The target is a CipC-like antibiotic response protein from Dikarya.

Target sequence: MGFFSSDHDVHRHEEAYNSAPKHEAHLSHELMGGAAAAYAAKKVFDKKAEDGKPVAHAGAYEALAGVAGAFIDREFETKGLDFIDKQKAKRHAEQLIKDEHERHGSEGRTHYERY

Starting nanobody: QVQLQESGGGLVQAGGSLRLSCAASGSISDILGMGWYRQAPGKQRELLASIFILDQTLYADSVKDRFTISRDNAKNTVYLQINSLKPEDTAVYYCNSFSPPEDEGTADYWGQGTQVTVSS

Predicted starting complex, target first:
């Protein structure tokens, strides 16, 4: 026990997912879904915005959904998450992405801004 | 690397309010979302609220009527407004952030915590 470097150390850890109160198991899949949607947005949009070309609205949903799904699959491969409903996490991420895609399209924008 | 610093805790009478702050520094452009947790002595740390870069929020049902999470992007700071405080809210309150994975899934960062003590 005598290590002092662990307080702020970066860890690949499922501690945040494990912290949902037991009577609120839905929080665990909502937390994962939110992280997945955020990750997809950054992966799809930050790269294009940094290259100076915005991401086109057409086709963005499929790219975002695919990246979010892959994120969730990797979380399940790398962490002990059998207490989380994987399909509900994916459904939640897809709904967040759908809402963002529809909001962007309804504003008449043809490209996404960097997040 | 992300560093998180909580502030705003203290001693408050039951029925009172506090606003907790969590300032993020370091690789802040990588942050996917941030959240607030608490841990009372002898209990497991529990999630209270989270906010993500797509502005989705989530709350534990036990606190959703009294706690509000918000974000100030210009200051890279997340807030937790905690109202109608009760003695059972006494705990250390922790800020957490999620960052993109490299090889092994999402990386977590945690602050040192800020003590909230509610007297009756």
């Amino acid at each position: 026990m005598g290590f002092f470097s662990s307080d702020h150390d970066v860890h690949r850890h499922e501690e945040a997912y494990n912290s949902a109160p037991k009577h609120e198991a839905h929080l665990s899949h909502e937390l994962m879904g939110g992280a997945a949607a955020a990750y997809a947005a950054k992966k799809v949009f930050d790269k294009k915005a940094e290259d100076g070309k915005p991401v086109a609205h057409a086709g963005a949903y499929e790219a975002l959904a695919g990246v979010a799904g892959a994120f969730i699959d990797r979380e399940f491969e790398t962490k002990g998450l059998d207490f989380i409903d994987k399909q509900k996490a994916k459904r939640h991420a897809e709904q967040l992405i759908k809402d963002e895609h529809e909001r962007h399209g309804s504003e008449g924008r043809t490209h996404y801004e960097r997040y | 690397q992300v560093q998180l610093q909580e502030s705003g805790g203290g001693l408050v009478q039951a029925g009172g309010s506090l606003r907790l702050s969590c300032a993020a520094s370091g690789s802040i452009s990588d942050i996917l979302g941030m959240g607030w947790y608490r841990q009372a002595p002898g209990k497991q740390r529990e999630l209270l609220a989270s906010i993500f870069i797509l502005d989705q929020t989530l709350y534990a049902d036990s606190v959703k009527d009294r706690f509000t999470i918000s974000r100030d992007n210009a200051k890279n700071t997340v807030y937790l407004q905690i109202n109608s405080l009760k003695p059972e809210d006494t705990a250390v309150y922790y800020c957490n952030s999620f960052s993109p994975p490299e090889d092994e899934g999402t990386a977590d960062y945690w602050g040192q915590g800020t003590q909230v003590t509610v007297s009756s």

All structures and binding effects described here are predicted by computer, and none has been measured in a lab.

The first mutant, Ser29→Thr/Leu54→Glu/Pro100→Met/Asp108→Glu, is expected to be a much weaker binder than the starting nanobody, which remains the baseline. It has no reliable docked structure. Leu54 in CDR2 normally rests on the target's Ala37 and Ala41, so one plausible problem is a carboxylate facing methyl groups that cannot compensate for its lost water.

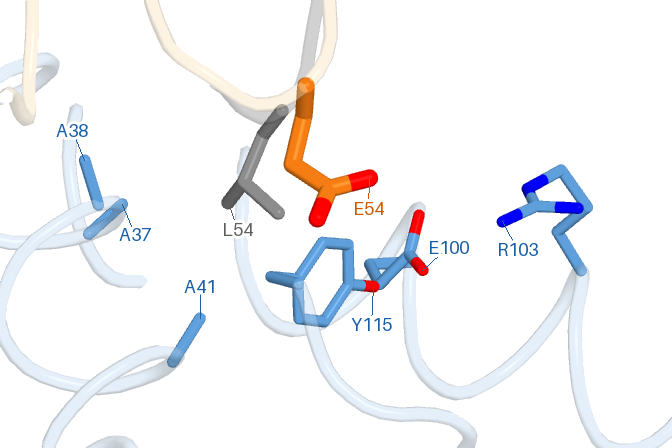
Leu54→Glu overlaid on the baseline pose near target Ala37 and Ala41, with the old side chain gray, the new one orange and target residues blue. The close-ups each come from a single predicted structure, whose polar contacts are dashed; a bond that most other predictions lack is treated as absent in the text.

Leu32→Glu/Ser50→Asp/Phe52→Leu/Phe98→His comes out far behind in the prediction, with no convincing placement on the target. In the baseline, Leu32 covers target Ala38, Tyr39 and Lys42, while Phe52 and Phe98 both meet target Leu31. Adding two acids and replacing both phenyl rings probably spoils this largely nonpolar patch.

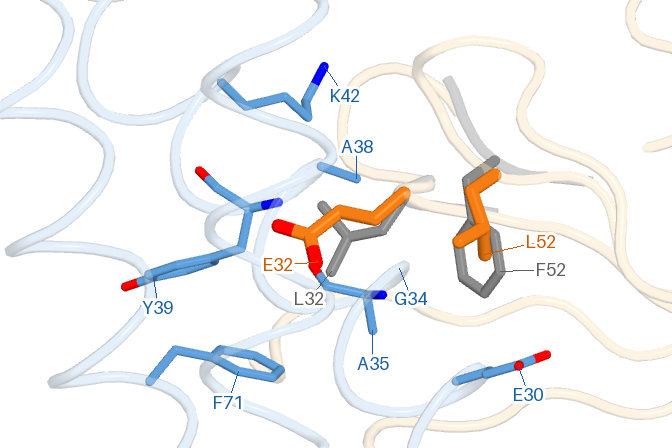
Phe52→Leu and Leu32→Glu overlaid on the baseline pose, by target Gly34, Ala35, Ala38 and Tyr39.

Ser50→Ile/Gln56→Met is predicted to be very damaging. Locally it looks attractive: Ile50 packs against target Leu31, which serine only grazes, and Met56 reaches target Ala37 as well as Leu96. However, the nanobody shifts, its framework Tyr37 leaves target Ala16 and Ser19, and its Leu47 loses a backbone hydrogen bond with Ser19. The extra packing apparently cannot pay for that lost framework grip.

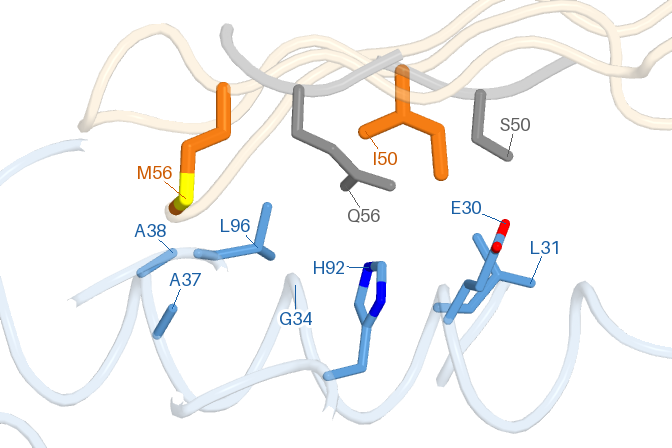
Gln56→Met and Ser50→Ile with target Leu31, Ala37 and Leu96.

Asp30→Ile/Tyr59→Ala/Glu104→Asp/Tyr109→Asp is expected to reduce affinity sharply, and no dependable complex emerges. The original residues touch the target lightly at most, so the contacts do not explain this. The tyrosines may help support the nanobody's own loops.

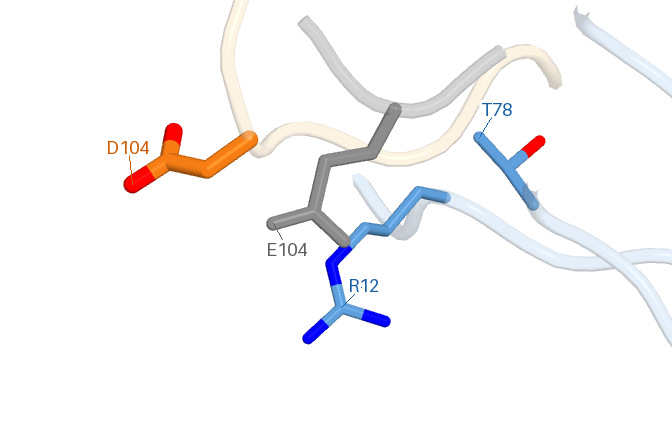
Glu104→Asp overlaid on the baseline pose, with target Arg12 and Thr78.

Leu54→Trp/Gln56→Met/Glu104→Ser/Gly105→Tyr also falls far behind in the prediction, without a settled binding mode. Tryptophan may be too large for Leu54's place against target Ala37 and Ala41. Tyrosine likewise adds bulk where the flexible Gly105 skims target Glu75, Thr78 and Lys79.

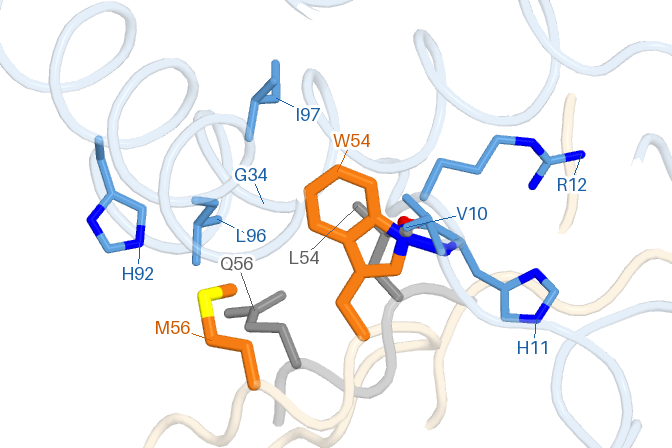
Leu54→Trp and Gln56→Met with target residues including Gly34, His92 and Leu96.

Gln56→His/Gly105→Thr/Thr106→Ser/Asp108→Asn is expected to enhance affinity and becomes the baseline. His56 keeps the contact with target Leu96 and adds a hydrogen bond to the backbone of Gly34. Ser106 retains threonine's bonds to target Glu75, packs against Phe71, and uses its backbone to bond with His13 and Lys79. Asn108 hydrogen-bonds to target His13, which aspartate only brushes, while Thr105 stays peripheral.

The framework also gains hydrogen bonds, from Tyr37 to target Ala16 and from Arg45 to target Ser19. Better-matched polar groups seem to be the benefit, though no single edit can take the credit.

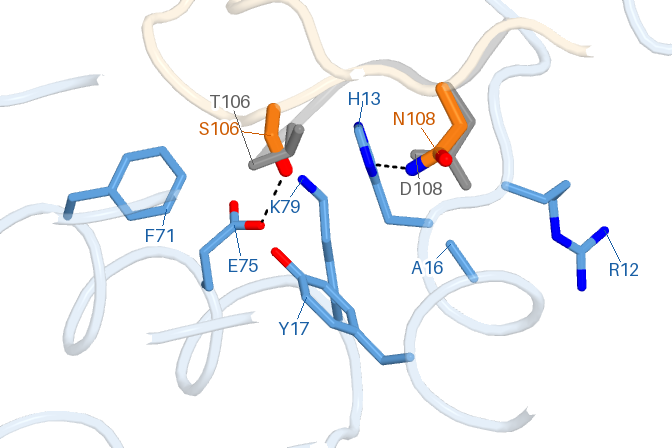
Thr106→Ser and Asp108→Asn with target His13, Phe71, Glu75 and Lys79.

With Asp30→Thr/Phe52→Leu, the nanobody is expected to be a far weaker binder and cannot be placed reliably. Asp30 hardly meets the target, whereas Phe52 lies across target Leu31, Gly34, Ala35 and Ala38. Glycine and alanine leave a shallow helix surface that a flat ring probably covers better than a branched leucine.

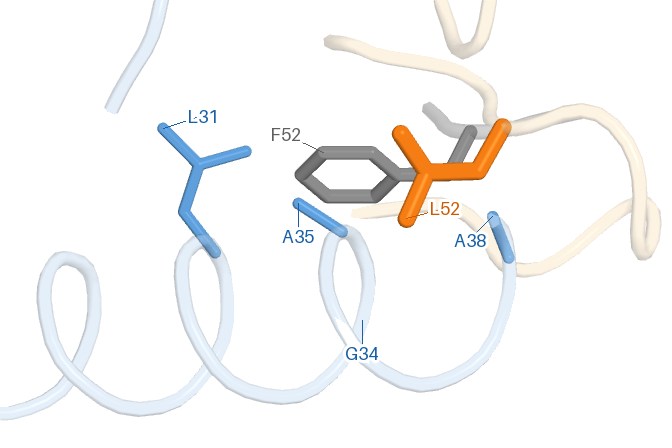
Phe52→Leu with target Leu31, Gly34, Ala35 and Ala38.

Ile31→Leu/Leu32→Arg is predicted to be severely damaging, leaving the docking uncertain. Ile31 has no lasting target contact, so suspicion falls on position 32. Arginine there would replace leucine's packing on target Ala38 and Tyr39 with a positive charge beside target Lys42.

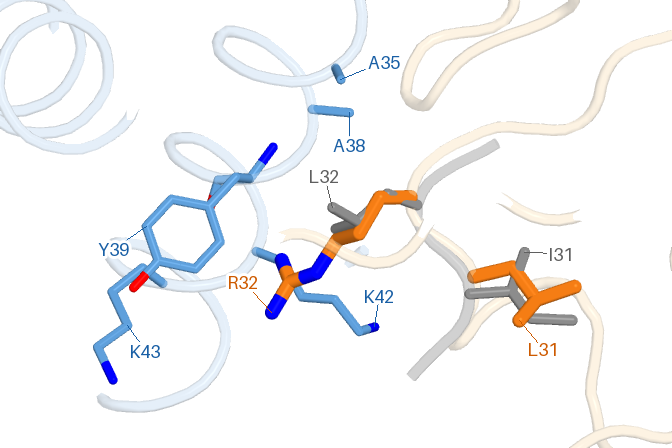
Leu32→Arg and Ile31→Leu overlaid on the baseline pose, near target Ala38, Tyr39 and Lys42.

Ile53→Leu/His56→Gln/Glu104→Gly/Asn108→Asp comes out far behind in the prediction. The two reversions remove the hydrogen bonds to target Gly34 and His13, and Leu53 keeps only target Ala38 among isoleucine's partners. The pose shifts, breaking the framework bonds from Tyr37 and Arg45. Dismantling that polar network is a likely cause, although the four edits are not separated.

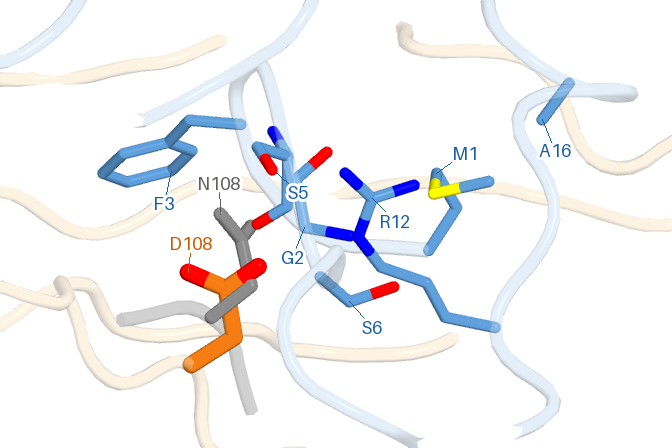
Asn108→Asp with target Gly2, Arg12 and Ala16.

A large drop in affinity is expected for Phe52→Ile/Phe98→Val/Asn108→Leu/Tyr109→Leu, which yields no trustworthy complex. Both rings around target Leu31 give way to smaller branched side chains, and leucine cannot reproduce Asn108's hydrogen bond to target His13. Any of these losses could contribute.

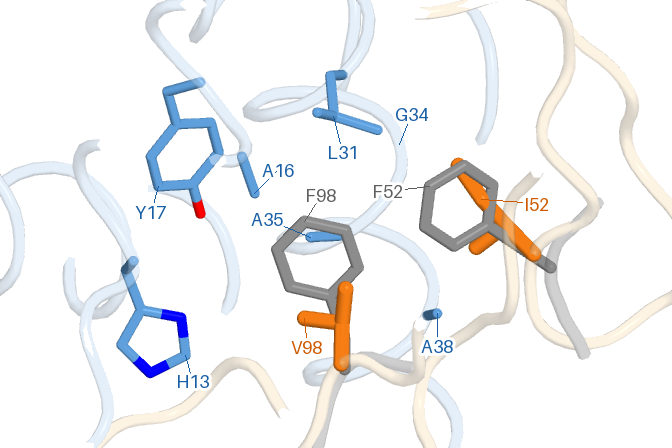
Phe52→Ile and Phe98→Val overlaid on the baseline pose, with target Tyr17, Leu31 and Ala35.

Ser29→Glu/Phe98→Ile/Ser99→Ala/Glu102→Asp is expected to be a weaker binder. Position 29 keeps its bond to target Lys42, since that bond uses the binder's backbone, and positions 99 and 102 stay off the interface. Phe98 packs against target Ala16, Tyr17 and Leu31, but Ile98 here only grazes Leu31 and Ala35. The nanobody also moves and loses its Tyr37 and Arg45 hydrogen bonds, which may add to the cost.

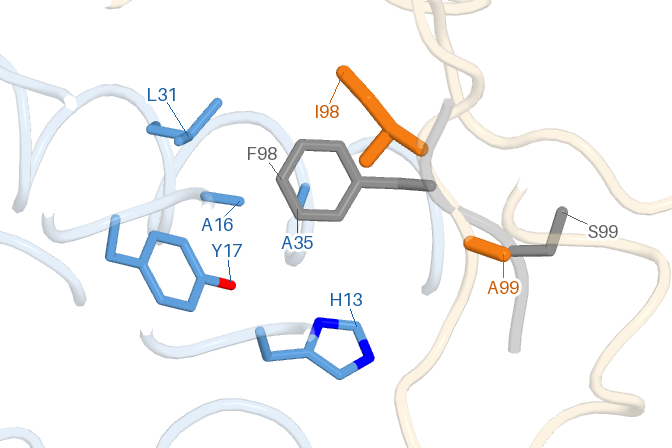
Phe98→Ile and Ser99→Ala with target Ala16, Tyr17, Leu31 and Ala35.

The prediction puts Ile31→Thr/Leu54→Asp/Ala107→Arg/Tyr109→Phe far behind, with no clear pose. Only Leu54 is a substantial contact among these, touching target Ala37, Ala41, Glu100 and Tyr115. As with glutamate earlier, an acid here probably suffers both from burial against alanines and from repulsion by Glu100.

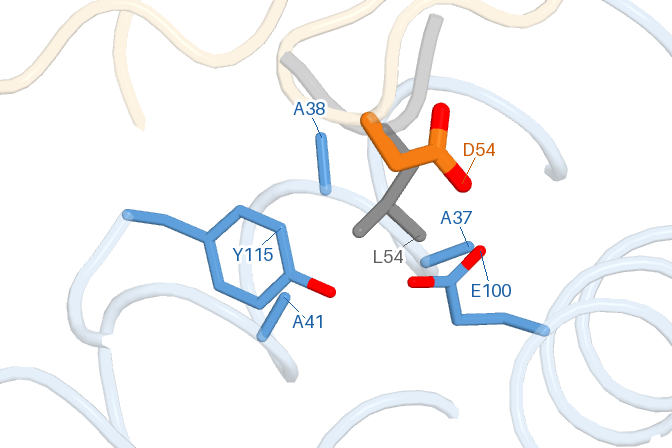
Leu54→Asp overlaid on the baseline pose, with target Ala37, Ala41, Glu100 and Tyr115.

Pro100→Ala/Glu104→Gly is predicted to be advantageous and is carried forward. Ala100 sits on target Tyr39 as proline does, and Gly104 gives up just a glancing contact with target Arg74. The gains lie elsewhere: Leu32 reaches target Phe71, the Ile53 backbone bonds to target Tyr115, and Trp110 meets target Arg12. A less constrained CDR3 may let the rest of the binding face settle.

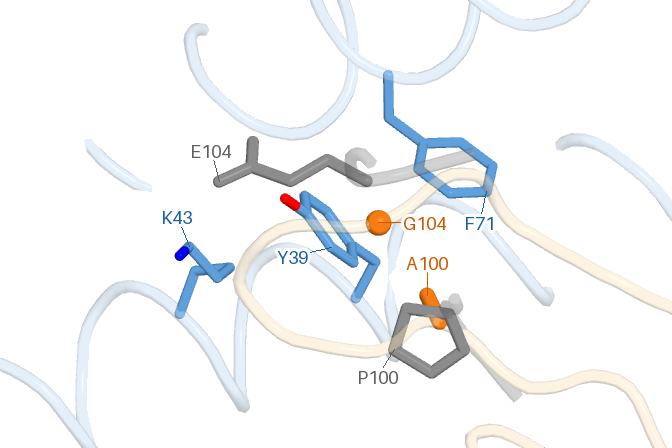
Pro100→Ala and Glu104→Gly with target Tyr39, Lys43 and Phe71.

Ile28→Val/Ile53→Leu/Phe98→Ile/Pro101→Thr comes out ahead in the prediction and takes over as the baseline. Leu53 keeps target Ala38 and trades Tyr115 for Lys42. Ile98 holds target Leu31 but releases Ala16 and Tyr17, while Val28 and Thr101 make no persistent contact. Although the Arg45 bond goes, CDR3 gains hydrogen bonds from the Gly104 backbone to target Arg74 and from Ser106 to target Tyr17.

Leu53 and Ile98 each appear in an earlier losing mutant, so either their effects depend on their surroundings or their companions decide the result.

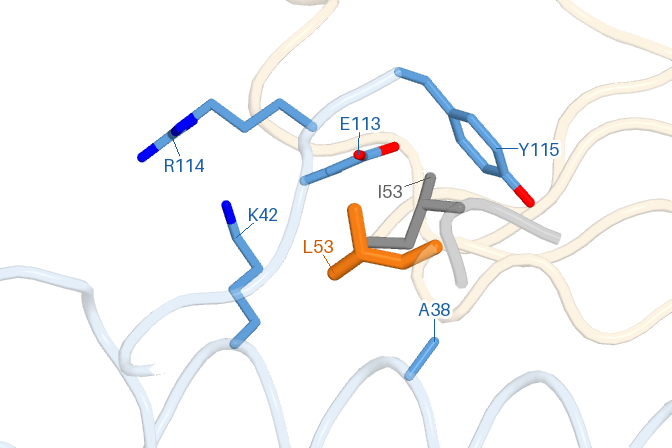
Ile53→Leu with target Ala38, Lys42 and Tyr115.

Gly33→Ala/Met34→Ile is predicted to be tolerated, with no real gain, so the baseline stands. Neither CDR1 position engages the target steadily before or after, consistent with modest changes away from the contact surface.

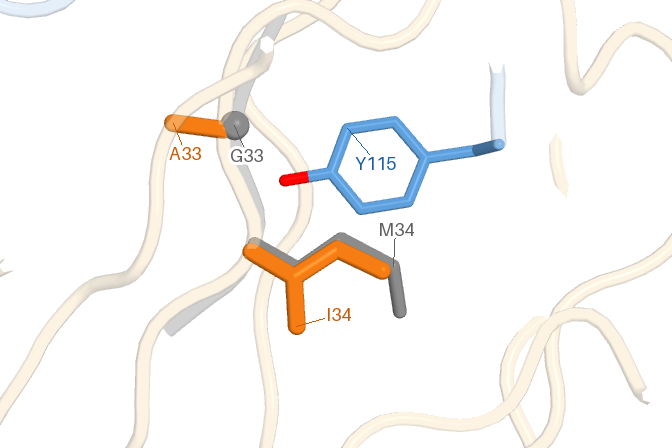
Met34→Ile and Gly33→Ala with target Tyr115.

Ser50→Trp/Asn96→Trp comes out about level in the prediction and is not kept. Light touches become real packing, with Trp50 on target Leu31 and Trp96 on target Glu15 and Ala16. But framework Trp110 loses those same two partners, and Leu47 loses target Leu27, so the rings seem to exchange old contacts for new. Bulk at position 50 is therefore unlikely by itself to explain the earlier Ser50→Ile/Gln56→Met result.

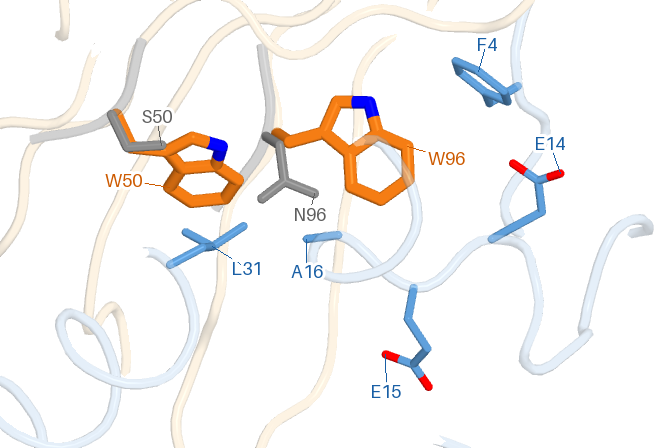
Asn96→Trp and Ser50→Trp with target Glu15, Ala16 and Leu31.

Leu32→His/Gly33→Arg/Phe52→Thr/Leu58→Met is expected to reduce affinity greatly, and its position on the target is unresolved. Leu32, Phe52 and Leu58 together cover the target helix from Leu27 to Tyr39. Making two of them polar and adding a nearby arginine probably disrupts that hydrophobic strip.

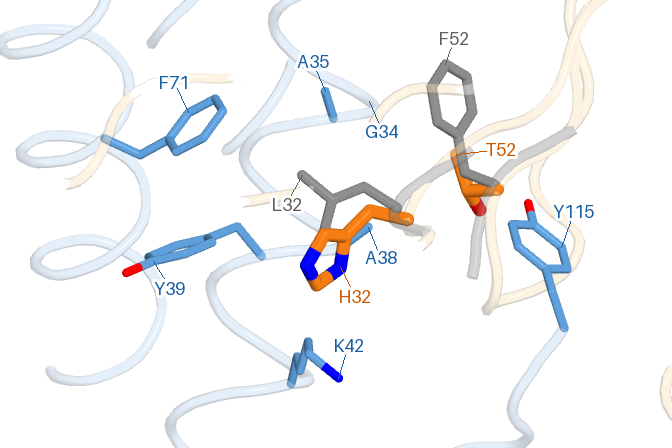
Leu32→His and Phe52→Thr overlaid on the baseline pose, with target Gly34, Ala35, Ala38 and Tyr39.

Ile31→Trp/Ile51→Met/Ile98→Phe/Ser106→Gln is predicted to be highly damaging, with no credible docking. Phenylalanine at 98 is compatible with earlier baselines, making the other edits more suspect. Glutamine may be too long for Ser106's niche among target Tyr17, Phe71, Glu75 and Lys79, or the changes at noncontacting positions 31 and 51 may distort the loops.

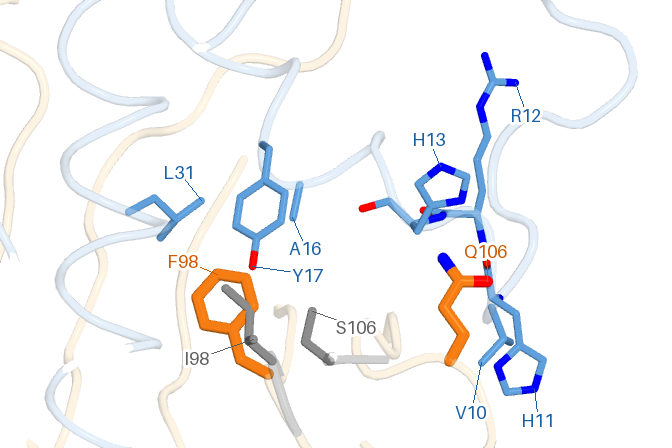
Ser106→Gln and Ile98→Phe overlaid on the baseline pose, with target His13, Tyr17 and Leu31.

Met34→Ile/Ala107→Glu is expected to leave affinity essentially unchanged and is not adopted. Ile34 stays out of contact, and Glu107 merely brushes target His13. A new backbone hydrogen bond from Asp103 to target Arg74 brings no evident benefit.

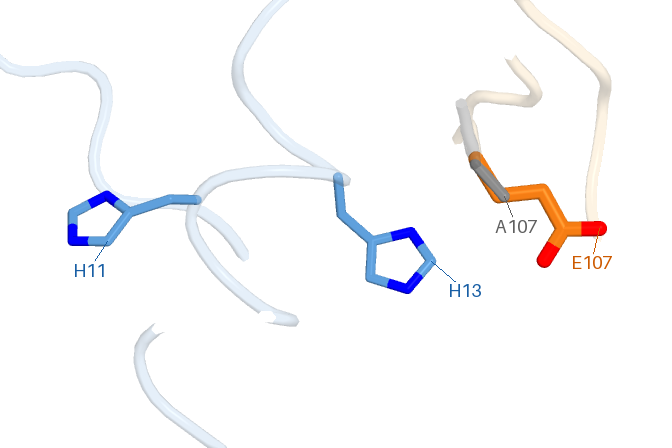
Ala107→Glu with target His11 and His13.

The best design overall is thus the baseline established by Ile28→Val/Ile53→Leu/Phe98→Ile/Pro101→Thr, which also carries Gln56→His/Gly105→Thr/Thr106→Ser/Asp108→Asn and Pro100→Ala/Glu104→Gly. It is expected to be a much stronger binder than the starting nanobody, and its interface is modelled with confidence.

Final sequence: QVQLQESGGGLVQAGGSLRLSCAASGSVSDILGMGWYRQAPGKQRELLASIFLLDHTLYADSVKDRFTISRDNAKNTVYLQINSLKPEDTAVYYCNSISATEDGTSANYWGQGTQVTVSS

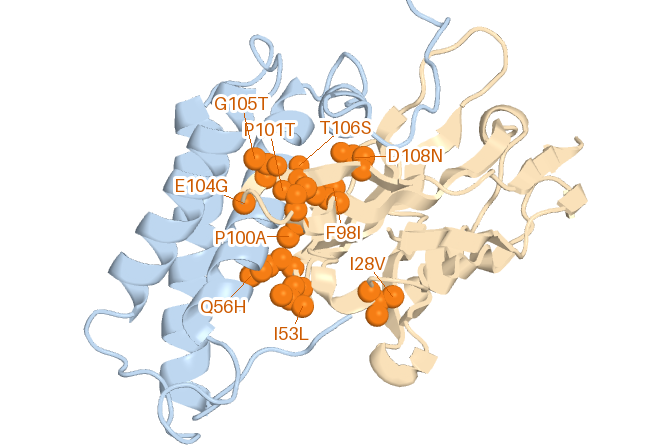
The final complex, with the target pale blue, the binder pale orange and side chains that differ from the start as orange spheres.

For this target, the predictions favor a nonpolar face along the helix running from Leu27 to Lys42. On the binder, that means an aromatic Phe52 over target Gly34 and Ala35, leucines at 32, 54 and 58, and hydrophobic side chains at 53 and 98. In CDR3 they favor a small hydrogen-bonding Ser106 by target Tyr17 and Glu75, along with the Ala100 and Gly104 pair. His56 and Asn108 belong to a favored combination too, although their initial hydrogen bonds do not persist in the final model. The framework contributes through Tyr37 and Leu47, which hold the target around Ala16 and Ser19.

The predictions disfavor combinations that put charge at binder position 32 or 54, remove the ring at 52, or add packing while pulling the framework away. Since every mutant combines several edits, these preferences are inferences, firmest where the same pattern recurs.